Side-chain swaps in a minibinder against a Desulfosarcina head decoration protein

The surface this binder covers on the Desulfosarcina head decoration protein is a patch of strands and neighboring loops, with exposed hydrophobic side chains, accessible backbone and a few charges. Every structure and binding outcome here comes from computational prediction, not measurement.

Target: MEVQDTEVVSQLIAGETHEMKPVTIASGAGELARGTVLGLVTASNQYNQHNPAGSDGTETARAILVGDVDATSEDVSALAYVLGKFRTSDLIWPGGITDTQKEAALLDLQDRGILVDTDWS

Starting binder, 77 residues: SNRKLTKEDYKEIERRMERLIKLVKKEGVPEDKNMRNNIIEAVVAEMFGDSPETTEFLKENYEELKKIFEELRKEQQ

Co-folded model of the target and the binder:
């Protein structure tokens, strides 16, 4: 495999500009993969998977997980994208999320400067 | 392809790792094993993509990438 400089764009990242923030993923979040949409638990300032039916703050989408983590039994350190342009098809949503809830989450992300580019298929 | 990382690739890897190590230190989030793995994965994904071929590249080169990370971490204190 020939490796090129910044010309290689990952499938998740859809633009040239992005910013990462170090975060803590809350114990009990389980195994989360790169591309998971994250919300912020307001009481603890820890991140967990976005839960559109939640009431702890995670009902608002706020970031996208950069790399895989396993937060089943303990808090873990991770990176999250907090700014940039990302492909909608590569985002990972909670099970059972409706199209309406997904649209609301995408607007929440957009309001924070996390733009999601769709393949418009 | 069986091509190896170029000298320019190593320079870019080091630049990206160093930036993230400094960011983590500034933000005060623990620099534990999970964060190290996340930094390495992020650098590889940003430079080379996250296809199955790139995932295999990461597996094959993980120990070397980890050594680079640990050397940079020492320099950053």
């Amino acid at each position: 495999m020939e490796v090129q400089d910044t010309e290689v764009v990952s499938q998740l990242i859809a633009g040239e500009t992005h910013e990462m923030k170090p975060v803590t993923i809350a114990s009990g979040a389980g195994e989360l993969a790169r591309g998971t949409v994250l919300g912020l638990v307001t009481a603890s300032n820890q991140y967990n998977q976005h839960n559109p039916a939640g009431s702890d703050g995670t009902e608002t989408a706020r970031a996208i997980l950069v790399g895989d983590v396993d937060a089943t039994s303990e808090d873990v350190s991770a990176l999250a994208y907090v700014l940039g342009k990302f492909r909608t098809s590569d985002l990972i949503w909670p099970g059972g999320i409706t199209d309406t809830q997904k649209e609301a989450a995408l607007l929440d992300l957009q309001d924070r400067g996390i733009l999601v580019d769709t393949d418009w298929s | 392809s069986n091509r190896k990382l170029t000298k320019e690739d190593y320079k870019e890897i080091e630049r990206r790792m160093e930036r993230l190590i400094k960011l983590v230190k500034k933000e005060g989030v623990p620099e534990d094993k999970n964060m190290r793995n996340n930094i390495i994965e992020a650098v590889v994904a940003e430079m080379f993509g996250d296809s199955p071929e790139t995932t295999e590249f990461l597996k094959e080169n993980y120990e070397e990438l980890k050594k680079i990370f640990e050397e940079l971490r020492k320099e950053q204190q």

At the outset, the binder's first helix lies over target M20 and P22, the following loop reaches target S77, and the second helix crosses target A78 and L79. Each mutant is built on the working design, the best so far, and compared with it. Swaps always refer to binder residues.

1. L5V+L23S+F48W+D50L. L23 in helix 1 rests on target P22, and loop residue D50 forms a salt bridge with target R34; L5 and F48 have no steady contact. Given these swaps, the model expects greatly diminished binding. It finds no reliable pose. Removing both a hydrophobic contact and a charge pair is a plausible cause.

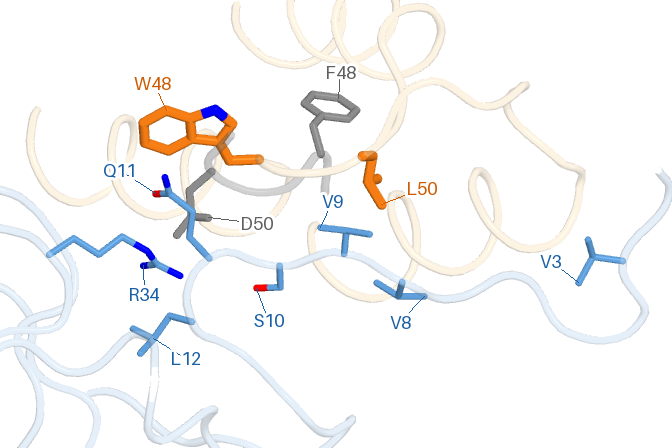
F48W and D50L near target V3, V8 to L12 and R34, with old side chains gray, new ones orange and target residues blue. Dashes in these pictures mark polar contacts in a single prediction; the text counts only contacts that most of the models share.

2. E12N+D50Y. E12 in helix 1 makes no lasting contact, while D50 pairs with target R34. This combination is predicted to be a looser binder than the working design. Y50 lies against R34 but cannot balance its charge, which may explain the decline. Contacts with target P22 and S77 also drop out.

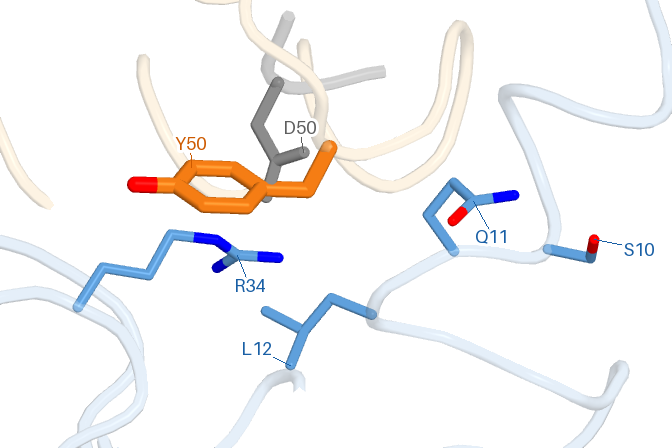
D50Y with target S10, Q11, L12 and R34.

3. F48Y+G49A. Neither residue, at the end of helix 2 and the start of the next loop, steadily touches the target. For this mutant, the modelled interface binds much worse. The replacements make no contact either, yet the binder shifts and loses contacts with target P22 and S77. Perhaps the turn needs glycine's flexibility; the contacts don't say.

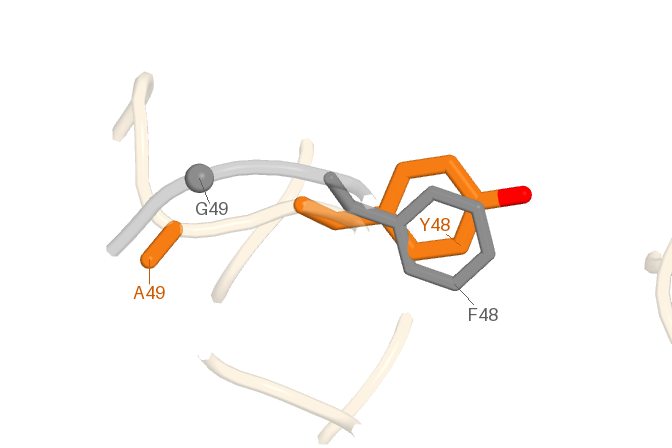
F48Y and G49A, with the old binder laid onto the new pose and no target residue close enough to draw.

4. N38R+F48I. N38 in helix 2 sits against target G67, A78 and L79 and hydrogen-bonds to the backbone of D68 and L79; F48 has no steady partner. Judged against the working design, the pair confers diminished predicted binding. R38 keeps the D68 bond but trades L79 for target S77, I48 grazes target V9, and the pose moves. Arginine may be too long for this niche.

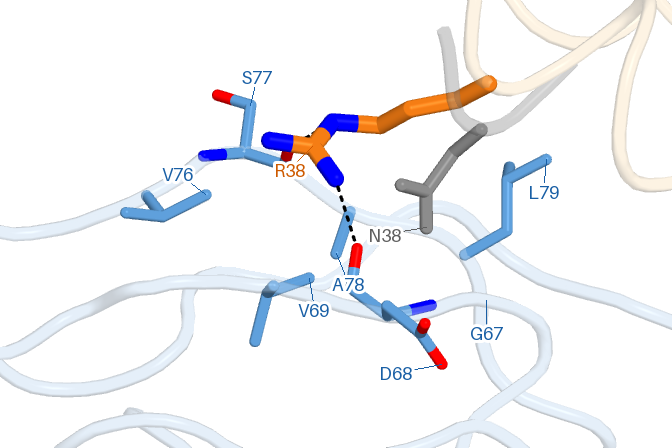
N38R among target G67 to V69 and V76 to L79.

5. R16G+I39V+M47F+F48W. I39 in helix 2 brushes target L79, and the others have no regular contact. Given this set, the model expects far weaker binding. No trustworthy pose emerges. Glycine within helix 1 and larger aromatics in helix 2 could unsettle the binder's fold, though that is a guess.

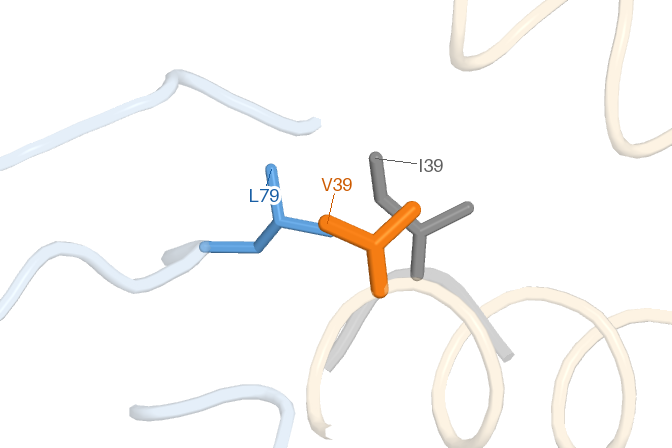
I39V beside target L79, with the mutant laid onto the earlier design's pose.

6. R3E+F57Q. R3 near the N terminus and F57 in helix 3 both lack steady target contacts. The resulting binder is predicted to be much looser. Neither new residue engages the target, but the pose shifts and binder V24, E27 and V29 leave target P22. The effect is presumably indirect.

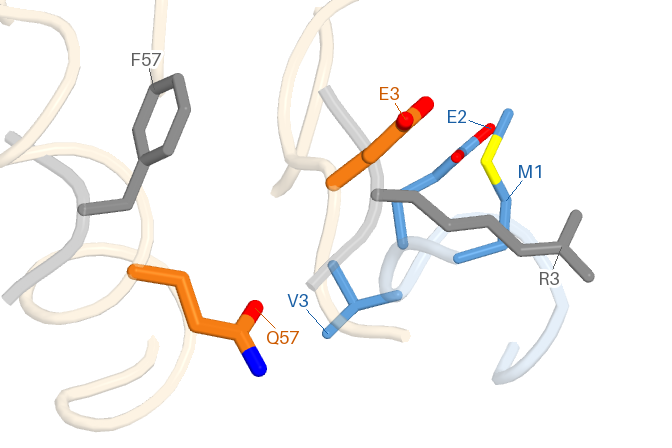
R3E and F57Q, with target M1, E2 and V3.

7. D9E+L23I+V24E+M47S. L23 and V24 in helix 1 both lean on target P22; D9 and M47 have no stable partner. For this mutant, the computed interface binds far worse. I23 and E24 both lose P22, and the shifted binder's loop lets go of target S77. A charged glutamate is probably a poor cover for a proline ring, though it is one swap of four.

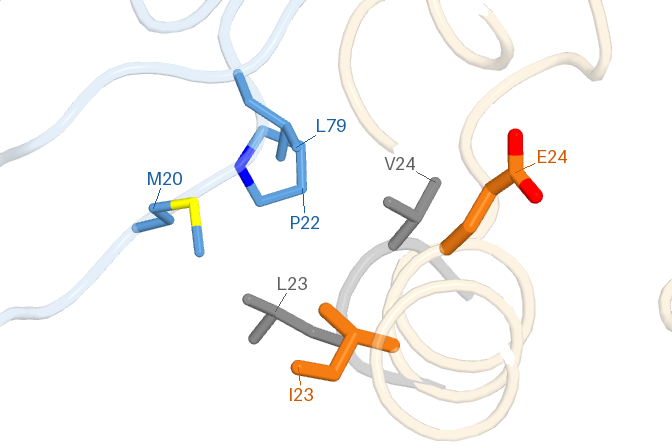
L23I and V24E near target M20, P22 and L79.

8. V29F+T55E. V29, in the loop after helix 1, contacts target P22, V23 and S77; T55 in helix 3 has no steady contact. Judged against the working design, these swaps confer improved predicted binding, and both are carried forward. F29 covers P22 and V23, while E55 stays uninvolved. The pose adjusts, and binder P30 settles against S77 as the loop's hydrogen bonds to it disappear. A broad aromatic face on proline likely outweighs those exposed bonds.

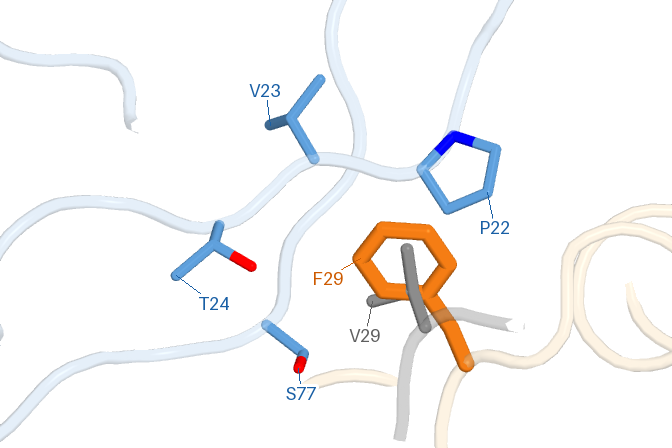
V29F with target P22, V23, T24 and S77.

9. L20I+M35L+E46G+S51K. L20 in helix 1 touches target M20. In helix 2, M35 spans target S77, A78 and L79, and E46 now meets target I13; loop residue S51 has no steady partner. Given these swaps, the model expects sharply diminished binding. I20 adds L79, but L35 retains only A78, and G46 and K51 make no lasting contact. Lost methionine reach or a helix loosened by glycine could be responsible.

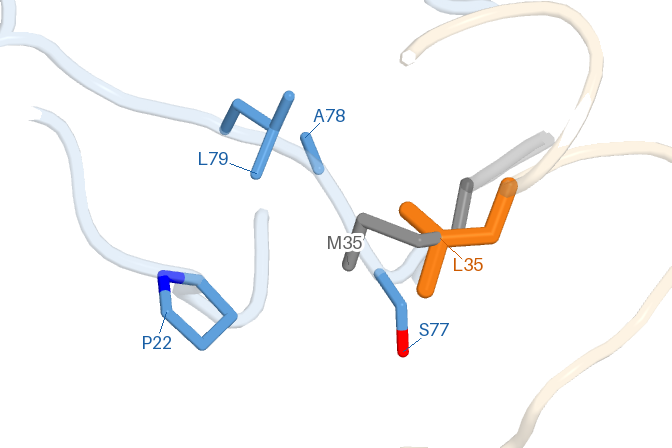
M35L with target P22, S77, A78 and L79.

10. E27Q+N34A+I39F+G49V. E27 in helix 1 rests on target P22. N34 in helix 2 contacts target V76 and hydrogen-bonds to the S77 backbone, I39 skims target L79, and G49 has no steady contact. This combination is predicted to bind far more loosely. The model cannot place it with confidence. The lost hydrogen bond, crowding at 39 and a stiffer turn are all candidates.

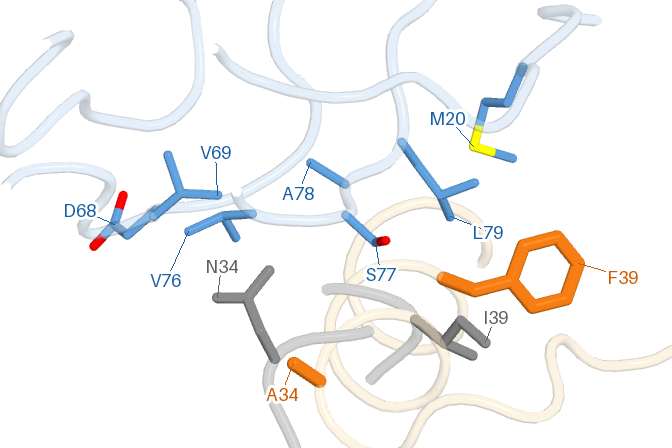
N34A and I39F near target M20, D68, V69 and V76 to L79.

11. N38H+E60N. N38 still hydrogen-bonds to the backbone of target D68 and L79, while E60 in helix 3 has no regular contact. For this mutant, the modelled interface binds better, so it becomes the working design. H38 keeps asparagine's contacts and adds a bond to the target G67 backbone, and binder R19 regains a salt bridge with target E19. N60 makes no contact. Histidine's compact ring, able to donate and accept hydrogen bonds, seems well suited to exposed backbone.

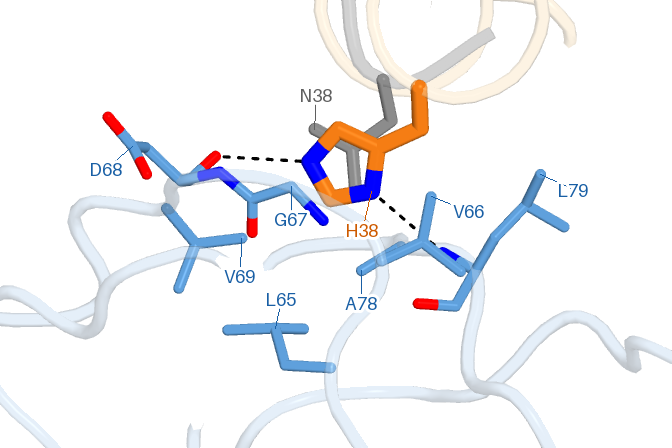
N38H among target L65 to V69, A78 and L79.

12. F29M+A45D. F29 covers target P22 and V23, and A45 in helix 2 only just reaches target R34. Judged against the working design, the pair confers weaker predicted binding. Yet M29 extends to target T24 and S77, and D45 forms a salt bridge with R34. The added contacts don't explain the result; losing the rigid ring at 29 might.

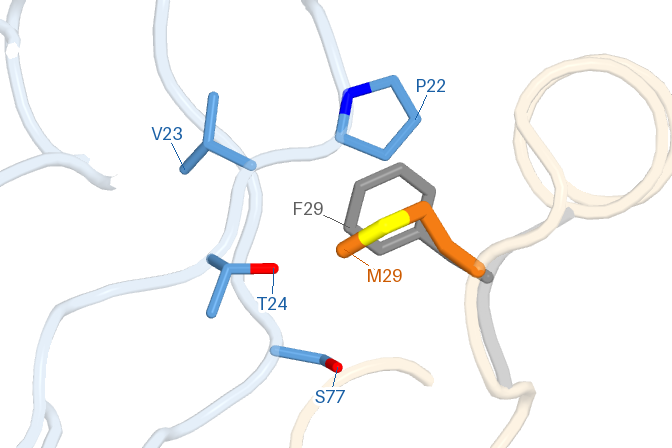
F29M with target P22, V23, T24 and S77.

13. A45T+R73K. A45 grazes target R34, and R73 in helix 3 has no steady partner. Given these swaps, the model expects essentially unaltered binding, and the working design stands. T45 and binder E41 now lie against R34, while K73 makes no contact. That extra packing apparently adds little.

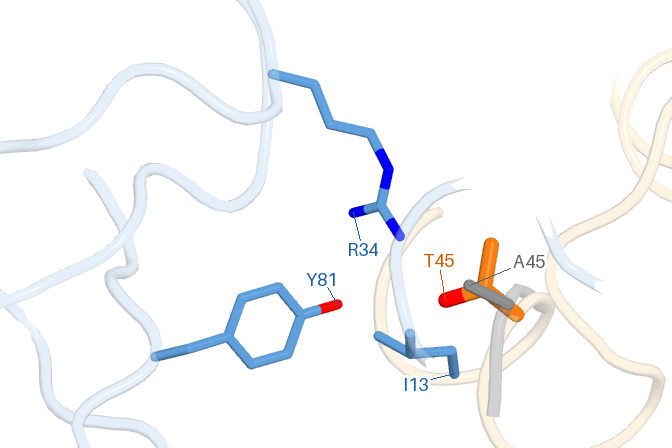
A45T with target I13, R34 and Y81.

14. E41M+A45T+E46Q+Q76L. Three helix 2 residues make glancing contact: E41 with target V66 and G67, A45 with target R34, and E46 with target H18 and M20. Q76 in helix 3 has none. The resulting binder is predicted to be tighter, and all four swaps are kept. M41 packs against R34 and V66, T45 meets R34, and binder H38 extends to target L65 and V66. Q46 touches only lightly, and L76 has no steady contact. Since A45T did little in mutant 13, methionine covering valine and arginine's aliphatic stem is a likely contributor, though it is never tested alone.

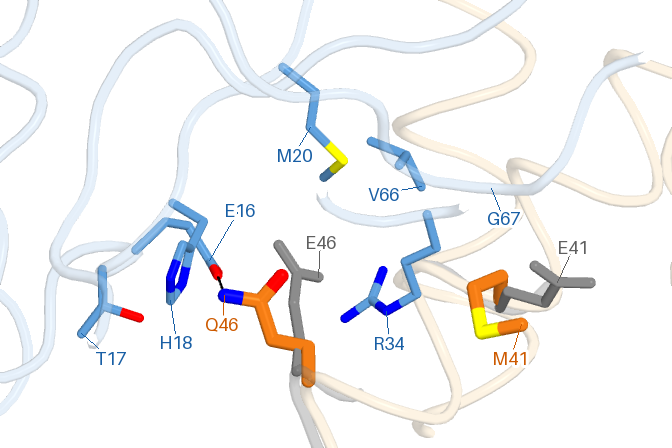
E41M and E46Q with target E16, T17, H18, M20, R34, V66 and G67.

15. S51P+F57L. Neither S51 in the loop nor F57 in helix 3 has a steady target contact. For this mutant, the computed interface binds about the same, so neither swap is kept. P51 brushes target R34, binder D50 comes near the like-charged target D90, and binder H38 loses target V66. These changes seem minor. Leucine is tolerated at 57 where glutamine accompanied a large decline, hinting that the fold needs a hydrophobic residue there.

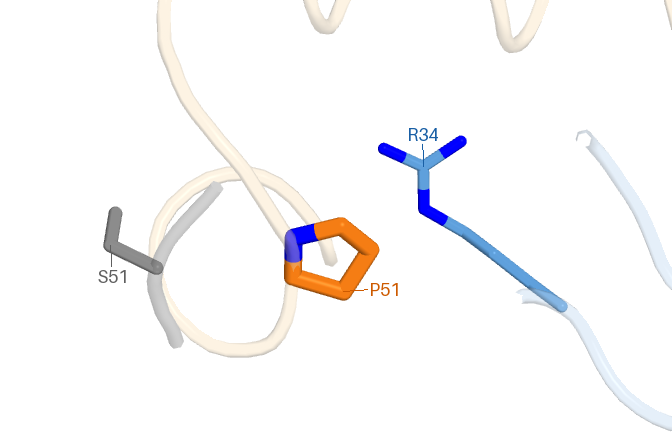
S51P beside target R34.

16. P30D+D50P. P30 rests on target S77, and D50 forms its salt bridge with target R34. Judged against the working design, these loop swaps confer greatly diminished predicted binding. D30 loses contact, P50 merely skims target R34, R87 and D90, and the pose shifts. Both ends of helix 2 probably lose an anchor.

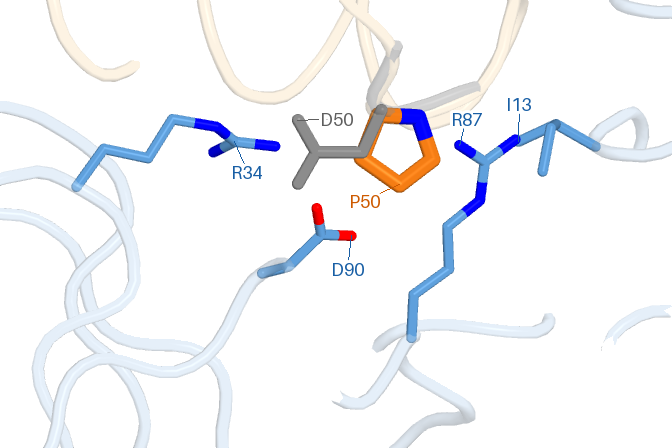
D50P near target I13, R34, R87 and D90, with the old binder laid onto the new pose.

17. P30S+N34L+I39W+M41Y. P30 contacts target S77, N34 target V76, and M41 target R34 and V66, while I39 grazes target L79. Given this set, the model expects far poorer binding. It offers no dependable pose. Two bulky aromatics on helix 2 may prevent it from seating, but the swaps cannot be separated.

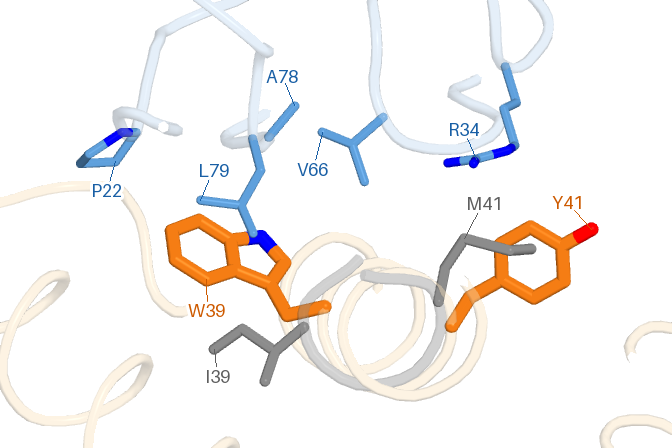
M41Y and I39W near target P22, R34, V66, A78 and L79, with the mutant laid onto the earlier design's pose.

18. H38Y+T45W. H38 nestles among target L65, V66, G67, A78 and L79, with backbone hydrogen bonds to G67, D68 and L79; T45 meets target R34. This pair is predicted to make a much looser binder. It docks differently, with Y38 near target T17, L83 and G84 and W45 on target K85 and L115. The larger rings probably don't fit the original site.

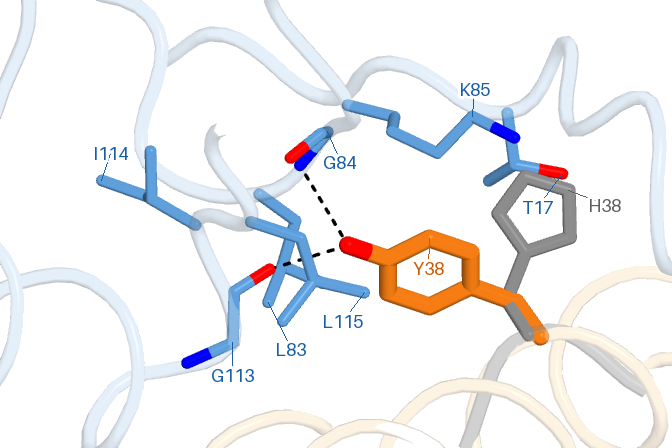
H38Y with target T17, L83 to K85 and G113 to L115, with the old binder laid onto the new pose.

19. F29M+H38N. F29 covers target P22 and V23, and H38 occupies its niche between target L65 to D68 and L79. For this mutant, the modelled interface binds worse. N38 preserves the backbone bonds but loses L65 and V66, and M29 reaches target S77 while binder P30 leaves it. Both rings may supply packing that their replacements cannot.

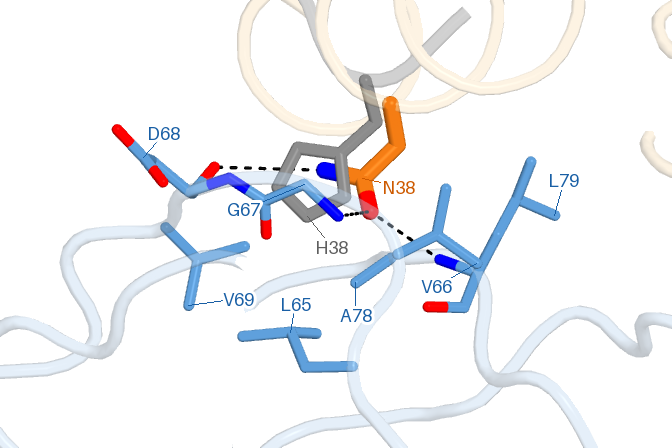
H38N among target L65 to V69, A78 and L79.

The best design overall is mutant 14, carrying V29F+N38H+E41M+A45T+E46Q+T55E+E60N+Q76L. It is predicted to bind far better than the starting design, with a confidently modelled interface.

Final binder: SNRKLTKEDYKEIERRMERLIKLVKKEGFPEDKNMRNHIIMAVVTQMFGDSPETEEFLKNNYEELKKIFEELRKELQ

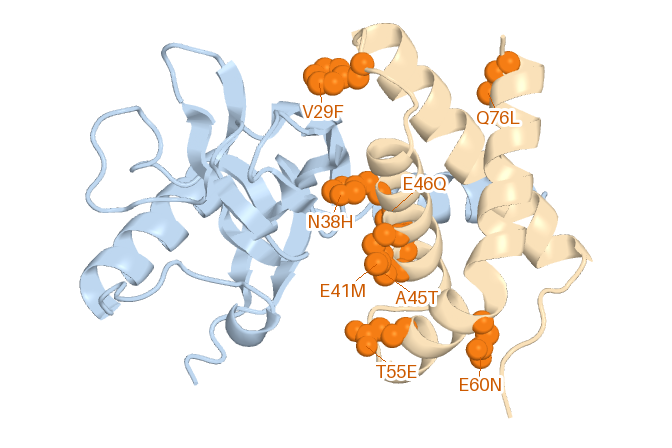
The final complex, with the target pale blue, the binder pale orange and side chains that differ from the start as orange spheres.

The predictions favor hydrophobic cover for target M20, P22 and V23, supplied by binder L20, L23, A42 and an aromatic F29. Along target V76 to L79, they favor keeping binder P30, N34 and M35. At binder position 38, histidine fares best, bonding to the backbone of target G67, D68 and L79 while packing against L65 and V66. Around target R34, the favored arrangement is a flexible hydrophobic M41, a small T45 and an acidic D50. Binder R16 and R19 add salt bridges to target E16.

Because swaps always come in groups, the cautions are inferences too. The predictions disfavor arginine or tyrosine at binder 38, large aromatics at 39, 41 and 45, methionine at 29, polar replacements at 23 and 24, and loss of the charge at 50. They also favor leaving binder F48 and G49 alone and keeping 57 hydrophobic, even though none of these steadily touches the target.